The target was a response regulator from Streptomyces.

Target sequence (possibly a single domain): MPVVTPVPVPVPAAVRFKAACPDCRGRFELPAGALRLVIGASSRTTFYSFTCPECGAAVRKPAGERIIELLTGGGVRTLRLHTAP

Starting nanobody, numbered sequentially along the chain: EVQLVESGGGVVQPGGSLRLSCAASGFTIRSYVMYWYRQAAGIERELIAAIADEEIEIYVDSVKGRFTISRDNSENTMYLQMNSLRAEDTGLYYCATSLSSTTSYRLLYWGQGTLVTVSS

Here is the predicted structure of the unmutated complex.
């Protein structure tokens, strides 16, 4: 039953993310380039961020495994802040 | 034991709407990224939408503004609302999920698919 499939095709430039802004409480469509994924040494330093297109708020939200999977599969630029000793 | 069962496909005129369902069993959909793919005749399956926890979703541009992915965690069911359907949306629609751990590669489990035909 399981089918081995590569990560969803690295996003054609045409993929859009719909993300929620906690400040204005809206949901907005963003290109992959509008988001950043940061992977740190702990869950507190692993997050994604974007600037709300409506209200201008700097949004930062924790990124667990599901979020990392979706964002990396969607072509979001990923920065690693820490490498293991 | 893991199953994904799609339903809601059918024949519809251009401009019409359909709502697809993906009933999941053997796992809790809340815990995983859920995907919709479609496959037109002679073409490889293509991702059309996905949903992760924290209300972040992905759509390909060809369906944005027309399709909405959602889920009902209490019913363990995912949906795809398809509006303003076009002939090019014709195809077999699959739901899928990754049940892999934090590996670099994903193993996708697939449903059987439900056929959507948009014809005038």
């Amino acid at each position: 039953m399981p089918v081995v499939t590569p990560v969803p095709v690295p996003v054609p430039a045409a993929v859009r993310f719909k993300a929620a802004c906690p400040d204005c409480r809206g949901r907005f469509e963003l290109p992959a380039g509008a988001l950043r994924l940061v992977i740190g040494a702990s869950s507190r330093t692993t997050f994604y961020s974007f600037t709300c297109p409506e209200c201008g708020a700097a949004v930062r939200k924790p990124a667990g495994e599901r979020i990392i999977e979706l964002l990396t599969g969607g072509g979001v630029r990923t920065l690693r802040l820490h490498t293991a000793p | 034991e893991v199953q994904l069962v799609e339903s809601g496909g059918g024949v519809v005129q251009p401009g019409g709407s359909l709502r697809l369902s993906c009933a999941a069993s053997g796992f809790t959909i809340r815990s995983y990224v859920m995907y919709w793919y479609r496959q037109a005749a002679g073409i490889e399956r293509e991702l059309i939408a996905a949903i992760a926890d924290e209300e972040i979703e992905i759509y390909v541009d060809s369906v944005k503004g027309r399709f909405t992915i959602s889920r009902d965690n209490s019913e363990n069911t995912m949906y795809l609302q398809m509006n303003s359907l076009r002939a090019e949306d014709t195809g077999l629609y699959y739901c899928a999920t990754s049940l892999s751990s934090t590996t670099s590669y994903r193993l996708l489990y697939w449903g059987q698919g439900t056929l959507v035909t948009v014809s005038s």

All structures and effects on binding described here were computed predictions, not measurements.

## Design 1: E55→D + I56→L

In the binder's CDR2, E55 only grazed target K18, A19, A20 and R27, while I56 rested against target F17, Y48 and L70. Predicted affinity rose with the two mutations, and this design became the baseline.

D55 formed a backbone hydrogen bond with target A20 and a salt bridge with K61. L56 traded target F17 for A19, I67 and L71, keeping Y48 and L70. The shorter acid and the differently branched hydrophobe probably fitted better, though their contributions could not be separated. Binder R106 lost a hydrogen bond to the backbone of target E69.

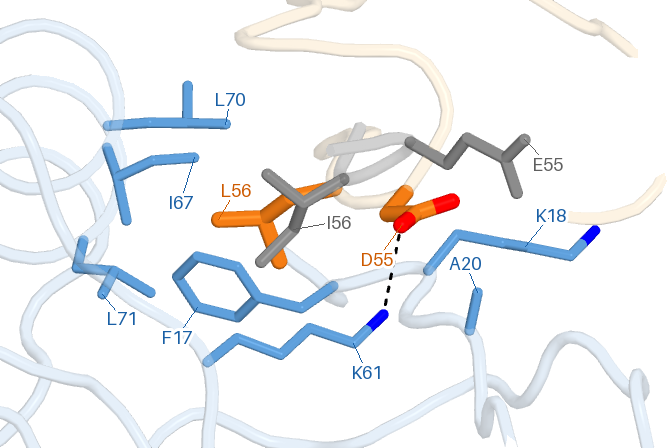
E55→D + I56→L with target F17, K18, A20, K61, I67, L70 and L71; old side chains are gray, new ones orange and target residues blue. Only one of the repeated predictions is pictured each time, with dashes for its possible hydrogen bonds; only those that persist from model to model count as bonds in the text.

## Design 2: R30→E + D55→W

The backbone of CDR1 residue R30 hydrogen-bonded to target R66, and D55 engaged target A20 and K61. These mutations were expected to hurt and were dropped.

E30 and W55 both preserved the backbone bonds. W55 lay against target A20, P22 and K61 but could not form the salt bridge, and binder R106 lost its own bridge to target E69. The added bulk may not have made up for the missing charge pairs.

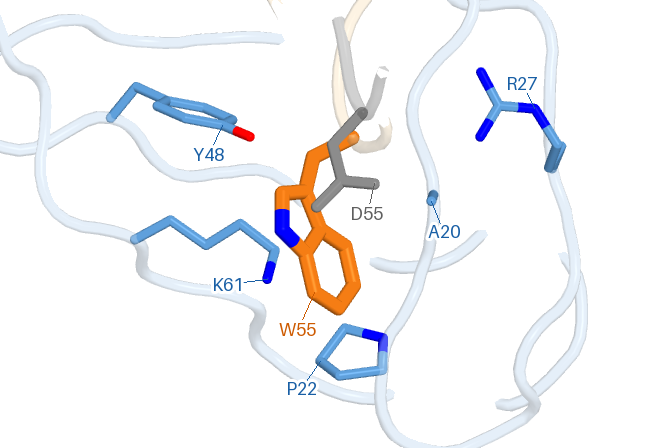
D55→W beside target A20, P22, R27, Y48 and K61.

## Design 3: S31→D + L107→Y

Binder S31 brushed target R66, and L107 in CDR3 sat against target V4 and P6. Predicted affinity hardly moved, so the baseline stood.

D31 remained marginal to target R66 despite its complementary charge. Y107 only skimmed target P2, suggesting that the leucine's packing was dispensable.

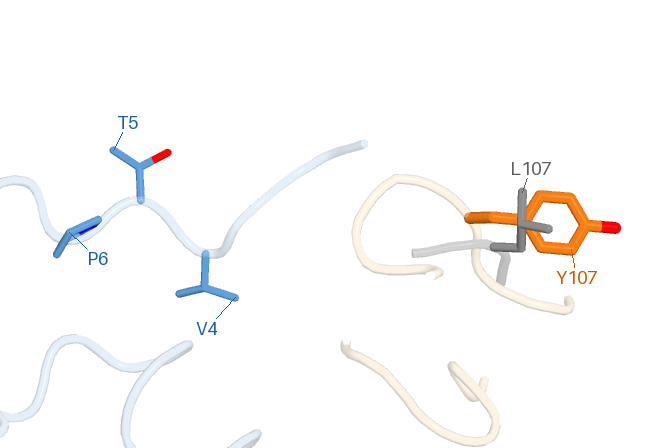
L107→Y near target V4, T5 and P6.

## Design 4: A52→R + T103→P

A52 in CDR2 nestled against target helix residues R66, I67 and L70, with its backbone bonded to R66. T103 in CDR3 scarcely reached target E69 and T72. Predicted affinity fell sharply, and neither mutation was kept.

The complex could not be modelled reliably. Arginine plausibly overfilled the alanine's space and brought positive charge near target R66, although proline could also have distorted CDR3.

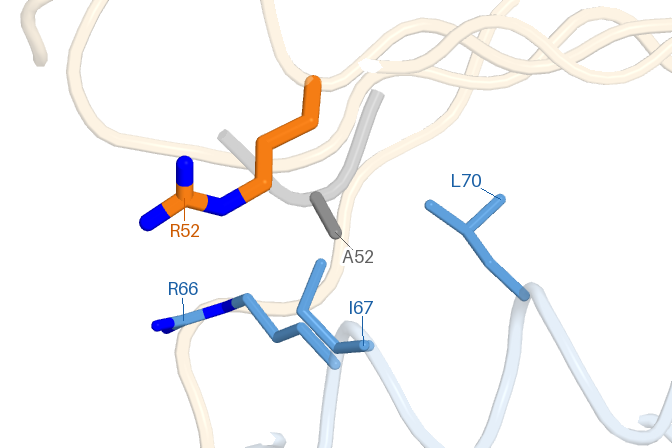
A52→R with target R66, I67 and L70.

## Design 5: I58→E + L108→W

Binder I58 contacted target F17 and L70. L108 paired its backbone with target T5 and leaned on V7. The combination was expected to hurt badly and was discarded.

No dependable binding geometry emerged. Placing a carboxylate against hydrophobic side chains was a likely cost, but the bulky tryptophan may have shared the blame.

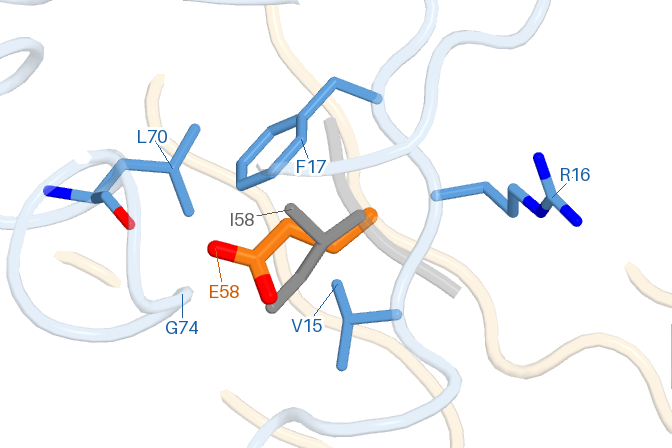
I58→E among target V15, R16, F17, L70 and G74.

## Design 6: D55→S + L56→I

Binder D55 paired with target K61, while L56 lay among target A19, Y48, I67, L70 and L71. Predicted affinity fell, leaving the baseline in place.

S55 retained the backbone bond to target A20 and hydrogen-bonded to Y48, but the salt bridge was gone. I56 returned to target F17, Y48 and L70. Either the lost charge or the reduced reach along the target helix could explain the decline.

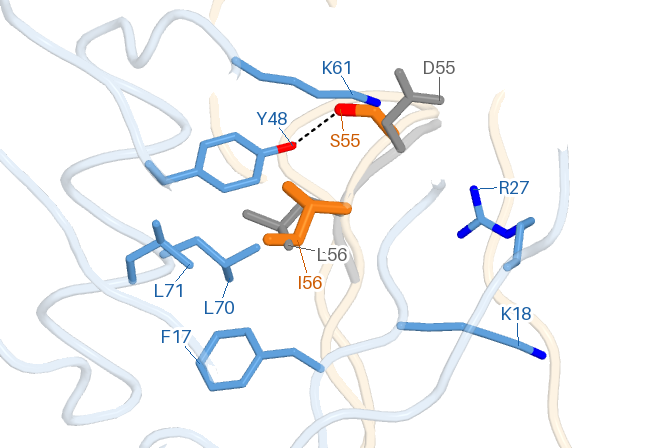
D55→S + L56→I with target F17, Y48, K61, L70 and L71.

## Design 7: D55→E + L56→N

Binder D55 held target A20 and K61, next to L56 in its hydrophobic patch. This pair of mutations was expected to hurt and was not retained.

E55 kept the bridge to target K61 but lost the A20 backbone bond. N56 hydrogen-bonded to target Y48 and packed only against I67. A new bridge from binder E57 to target K18 did not compensate. Charge pairing alone apparently could not replace backbone pairing and nonpolar contact.

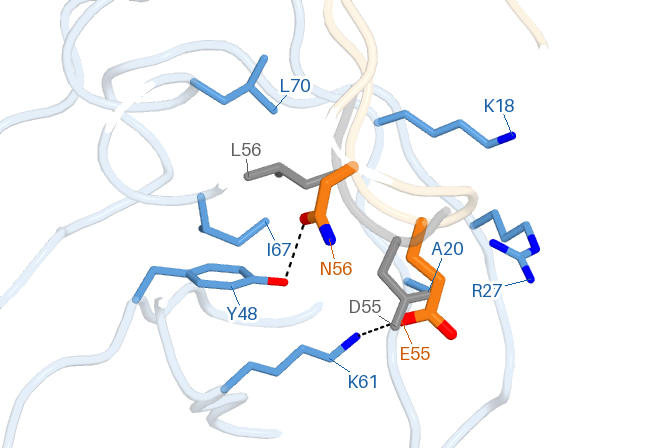
D55→E + L56→N with target K18, A20, Y48, K61, I67 and L70.

## Design 8: D53→Y + R106→Y

Binder D53 lay at the fringe of target R66 and I67, and R106 formed a salt bridge with target E69. Predicted affinity fell steeply, and the baseline was kept.

The binder's placement became too uncertain to read contacts. Crowding by Y53 near the target helix and loss of the bridge were both possible causes.

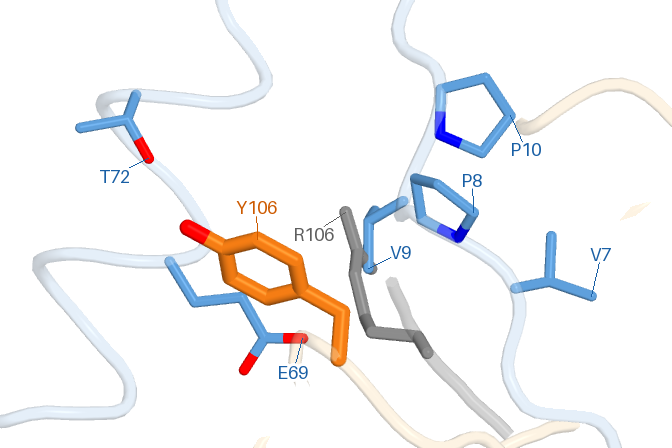
R106→Y near target V7, P8, V9, P10, E69 and T72.

## Design 9: Y59→V + L107→H

Binder Y59 paired its backbone with target R16 and rested on K18, while L107 touched target V4 and P6. The mutations were expected to make little difference and were not adopted.

V59 lost the target K18 contact but kept the backbone bond, and H107 still met target V4. Position 59 seemed to contribute mainly through its backbone.

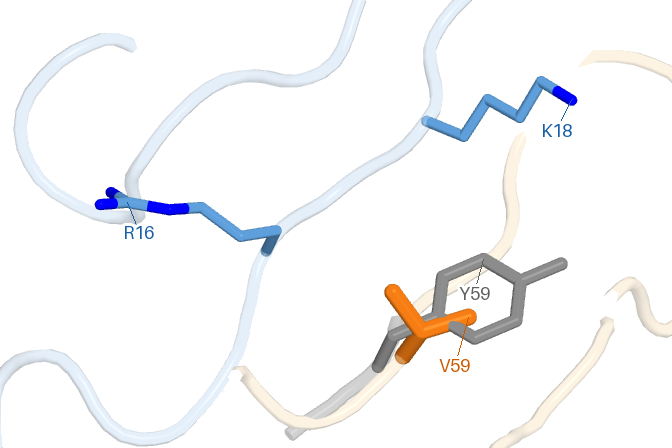
Y59→V beside target R16 and K18.

## Design 10: Y35→N + S100→R

Binder Y35 hydrogen-bonded to target E69, which S100 only grazed. With both replaced, predicted affinity fell, and the design was set aside.

Neither N35 nor R100 made a lasting target contact. Asparagine was probably too short to reach target E69, and the arginine supplied no substitute salt bridge.

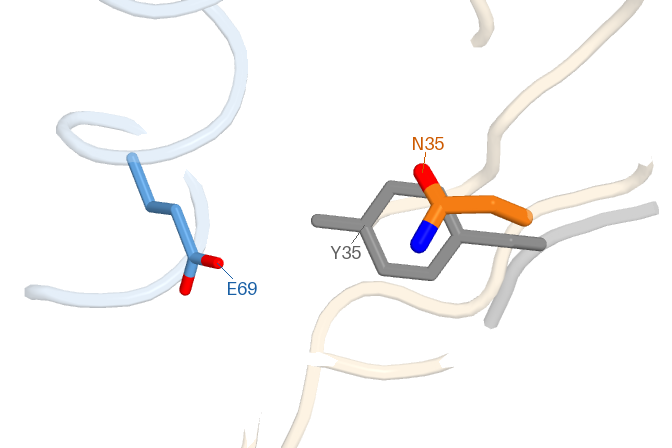
Y35→N with target E69.

## Design 11: Y32→F + T103→I

Binder Y32 had only glancing contact with target R66, as did T103 with target E69 and T72. Predicted affinity was essentially unchanged, and the baseline remained.

F32 still skimmed target R66, and I103 had no consistent partner. Both sites appeared peripheral to the interface.

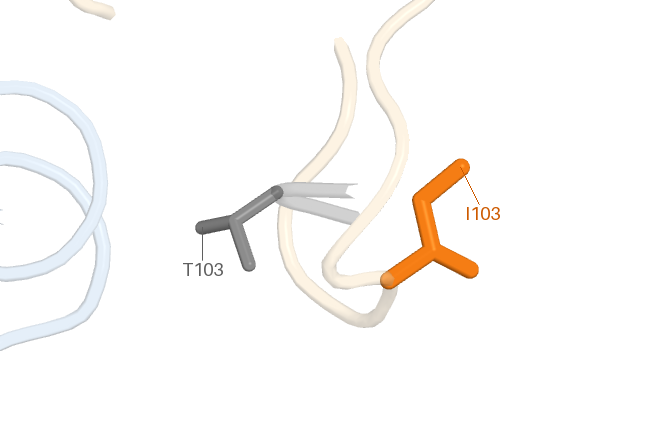
T103→I, with the old binder laid onto the new pose and no target residue close enough to draw.

## Design 12: A52→K + S101→N

Binder A52 sat against target R66, I67 and L70, while S101 hydrogen-bonded to target E65. These mutations were expected to hurt severely and were rejected.

There was no trustworthy pose to inspect. As in design 4, a long cation had replaced A52, strengthening the inference that this site lacked room for one, though neither design changed it alone.

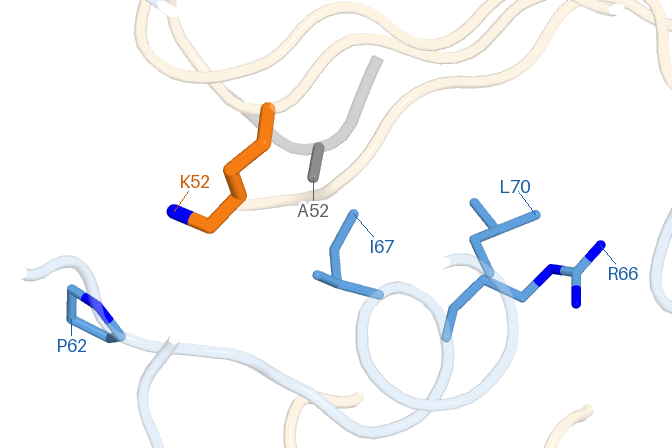
A52→K with target P62, R66, I67 and L70.

## Design 13: D55→V + E57→K

Binder D55 and E57 made backbone bonds with target A20 and K18 respectively, and D55 also bridged to K61. Predicted affinity fell far below that of the baseline, which was retained.

The model gave no convincing arrangement of the complex. Removing both acids and adding a lysine probably suited this basic surface poorly, with target K18, R27 and K61 all nearby.

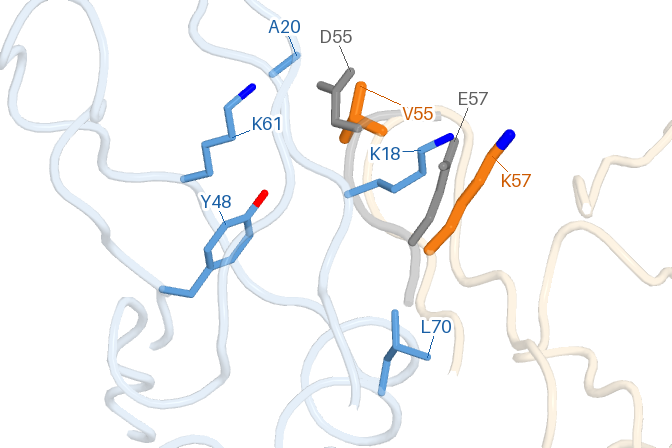
D55→V + E57→K with target K18, A20, Y48, K61 and L70.

## Design 14: I58→L + L107→Y

Binder I58 lay against target F17 and L70, and L107 against target V4 and P6. Together the mutations were expected to help, and both entered the baseline.

L58 reached target V15 as well as F17 and L70, while Y107 contacted V4. Binder L56 also gained contact with target F17, and binder K64 with target R16. Because L107→Y had been part of a neutral pair in design 3, better packing around L58 was the likelier cause, though it was not isolated.

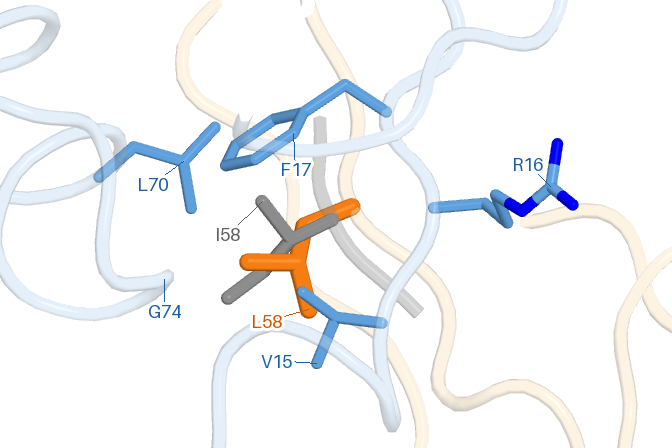
I58→L among target V15, R16, F17, L70 and G74.

## Design 15: R30→H + R106→Y

In the new baseline, binder R30 brushed target R66, and R106 touched target V7 and bridged to E69. Predicted affinity stayed about level, and neither mutation was carried forward.

The H30 backbone bonded to target R66, while Y106 rested on target E69 without a salt bridge. The bridge thus looked dispensable, pointing to D53→Y as the more probable problem in design 8.

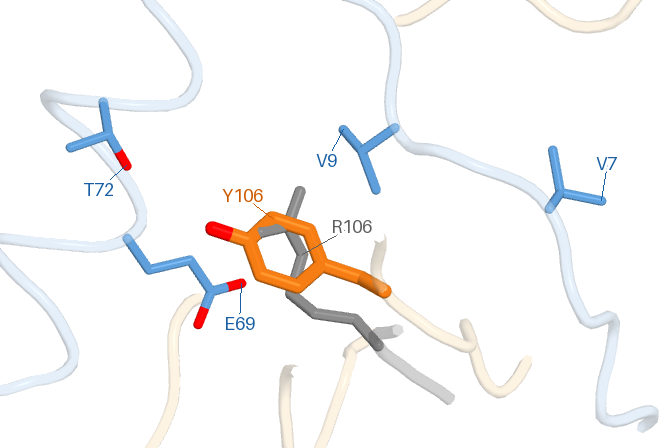
R106→Y beside target V7, V9, E69 and T72.

## Design 16: R30→K + S31→F

Binder R30 and S31 both sat at the limit of contact with target R66. Replacing them was expected neither to help nor to hurt, so the baseline held.

K30 and F31 were just as marginal, suggesting that these side chains played little part in the interface.

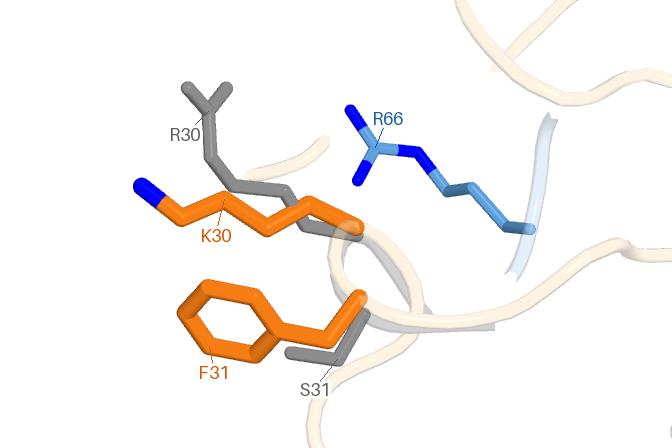
R30→K + S31→F near target R66.

## Design 17: D55→S + L58→I

Binder D55 engaged target A20 and K61, and L58 covered target V15, F17 and L70. Predicted affinity fell heavily, and both mutations were discarded.

S55 kept the backbone bond to target A20 but lost the packing there and the K61 bridge. I58 touched the same residues as leucine had. Binder Y107 left target V4, while binder Y37 gained target P10. Losing the acid probably contributed, but the contacts did not fully explain so large a fall.

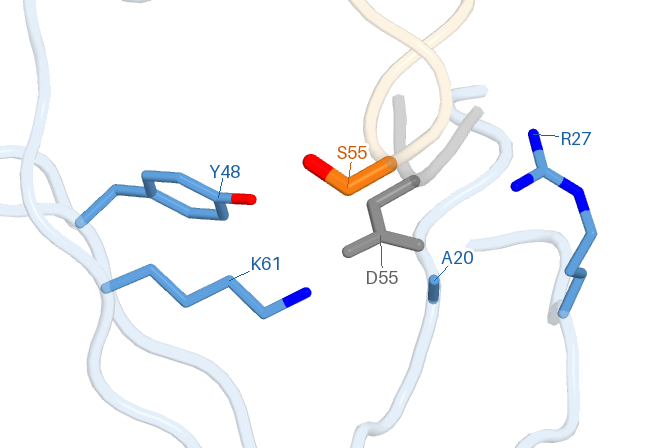
D55→S with target A20, R27, Y48 and K61.

## The final design

Design 14 was the best overall, carrying E55→D + I56→L + I58→L + L107→Y. Its predicted affinity was far above that of the starting nanobody, and its interface was modelled with moderate confidence.

Final sequence: EVQLVESGGGVVQPGGSLRLSCAASGFTIRSYVMYWYRQAAGIERELIAAIADEDLELYVDSVKGRFTISRDNSENTMYLQMNSLRAEDTGLYYCATSLSSTTSYRYLYWGQGTLVTVSS

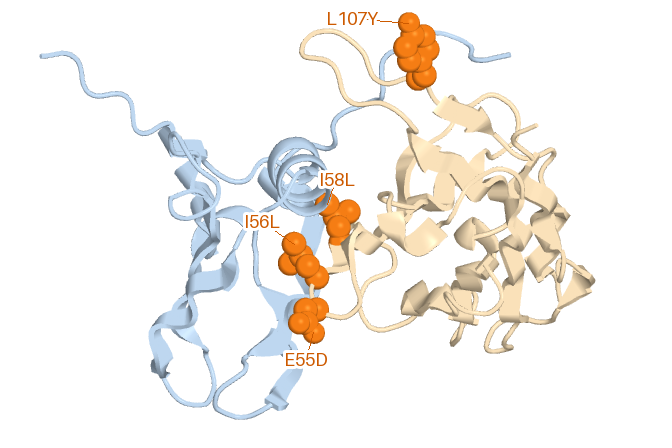
The whole final complex, with the target pale blue, the binder pale orange and the side chains that differ from the start as orange spheres.

## What the predictions favored

CDR2 carried the modelled interface, with the backbones of binder positions 55, 57 and 59 pairing along target strand residues A20, K18 and R16. The predictions favored aspartate at 55, which combined that pairing with a bridge to target K61. They also favored leucines at 56 and 58 against the hydrophobic surface around target F17 and L70. Keeping the binder's small A52 against the helix, acidic E57 near target R27 and Y35 within hydrogen-bonding reach of target E69 appeared worthwhile too. Binder positions 30–32, 106 and 107 and the side chain at 59 tolerated some variation.

Because mutations came in pairs, preferences at single positions remained inferences. Within that limit, the predictions argued against long cations at binder position 52, a bulky ring at 53, loss of the acid at 55, polar residues at 56 or 58, positive charge at 57 and a short side chain at 35.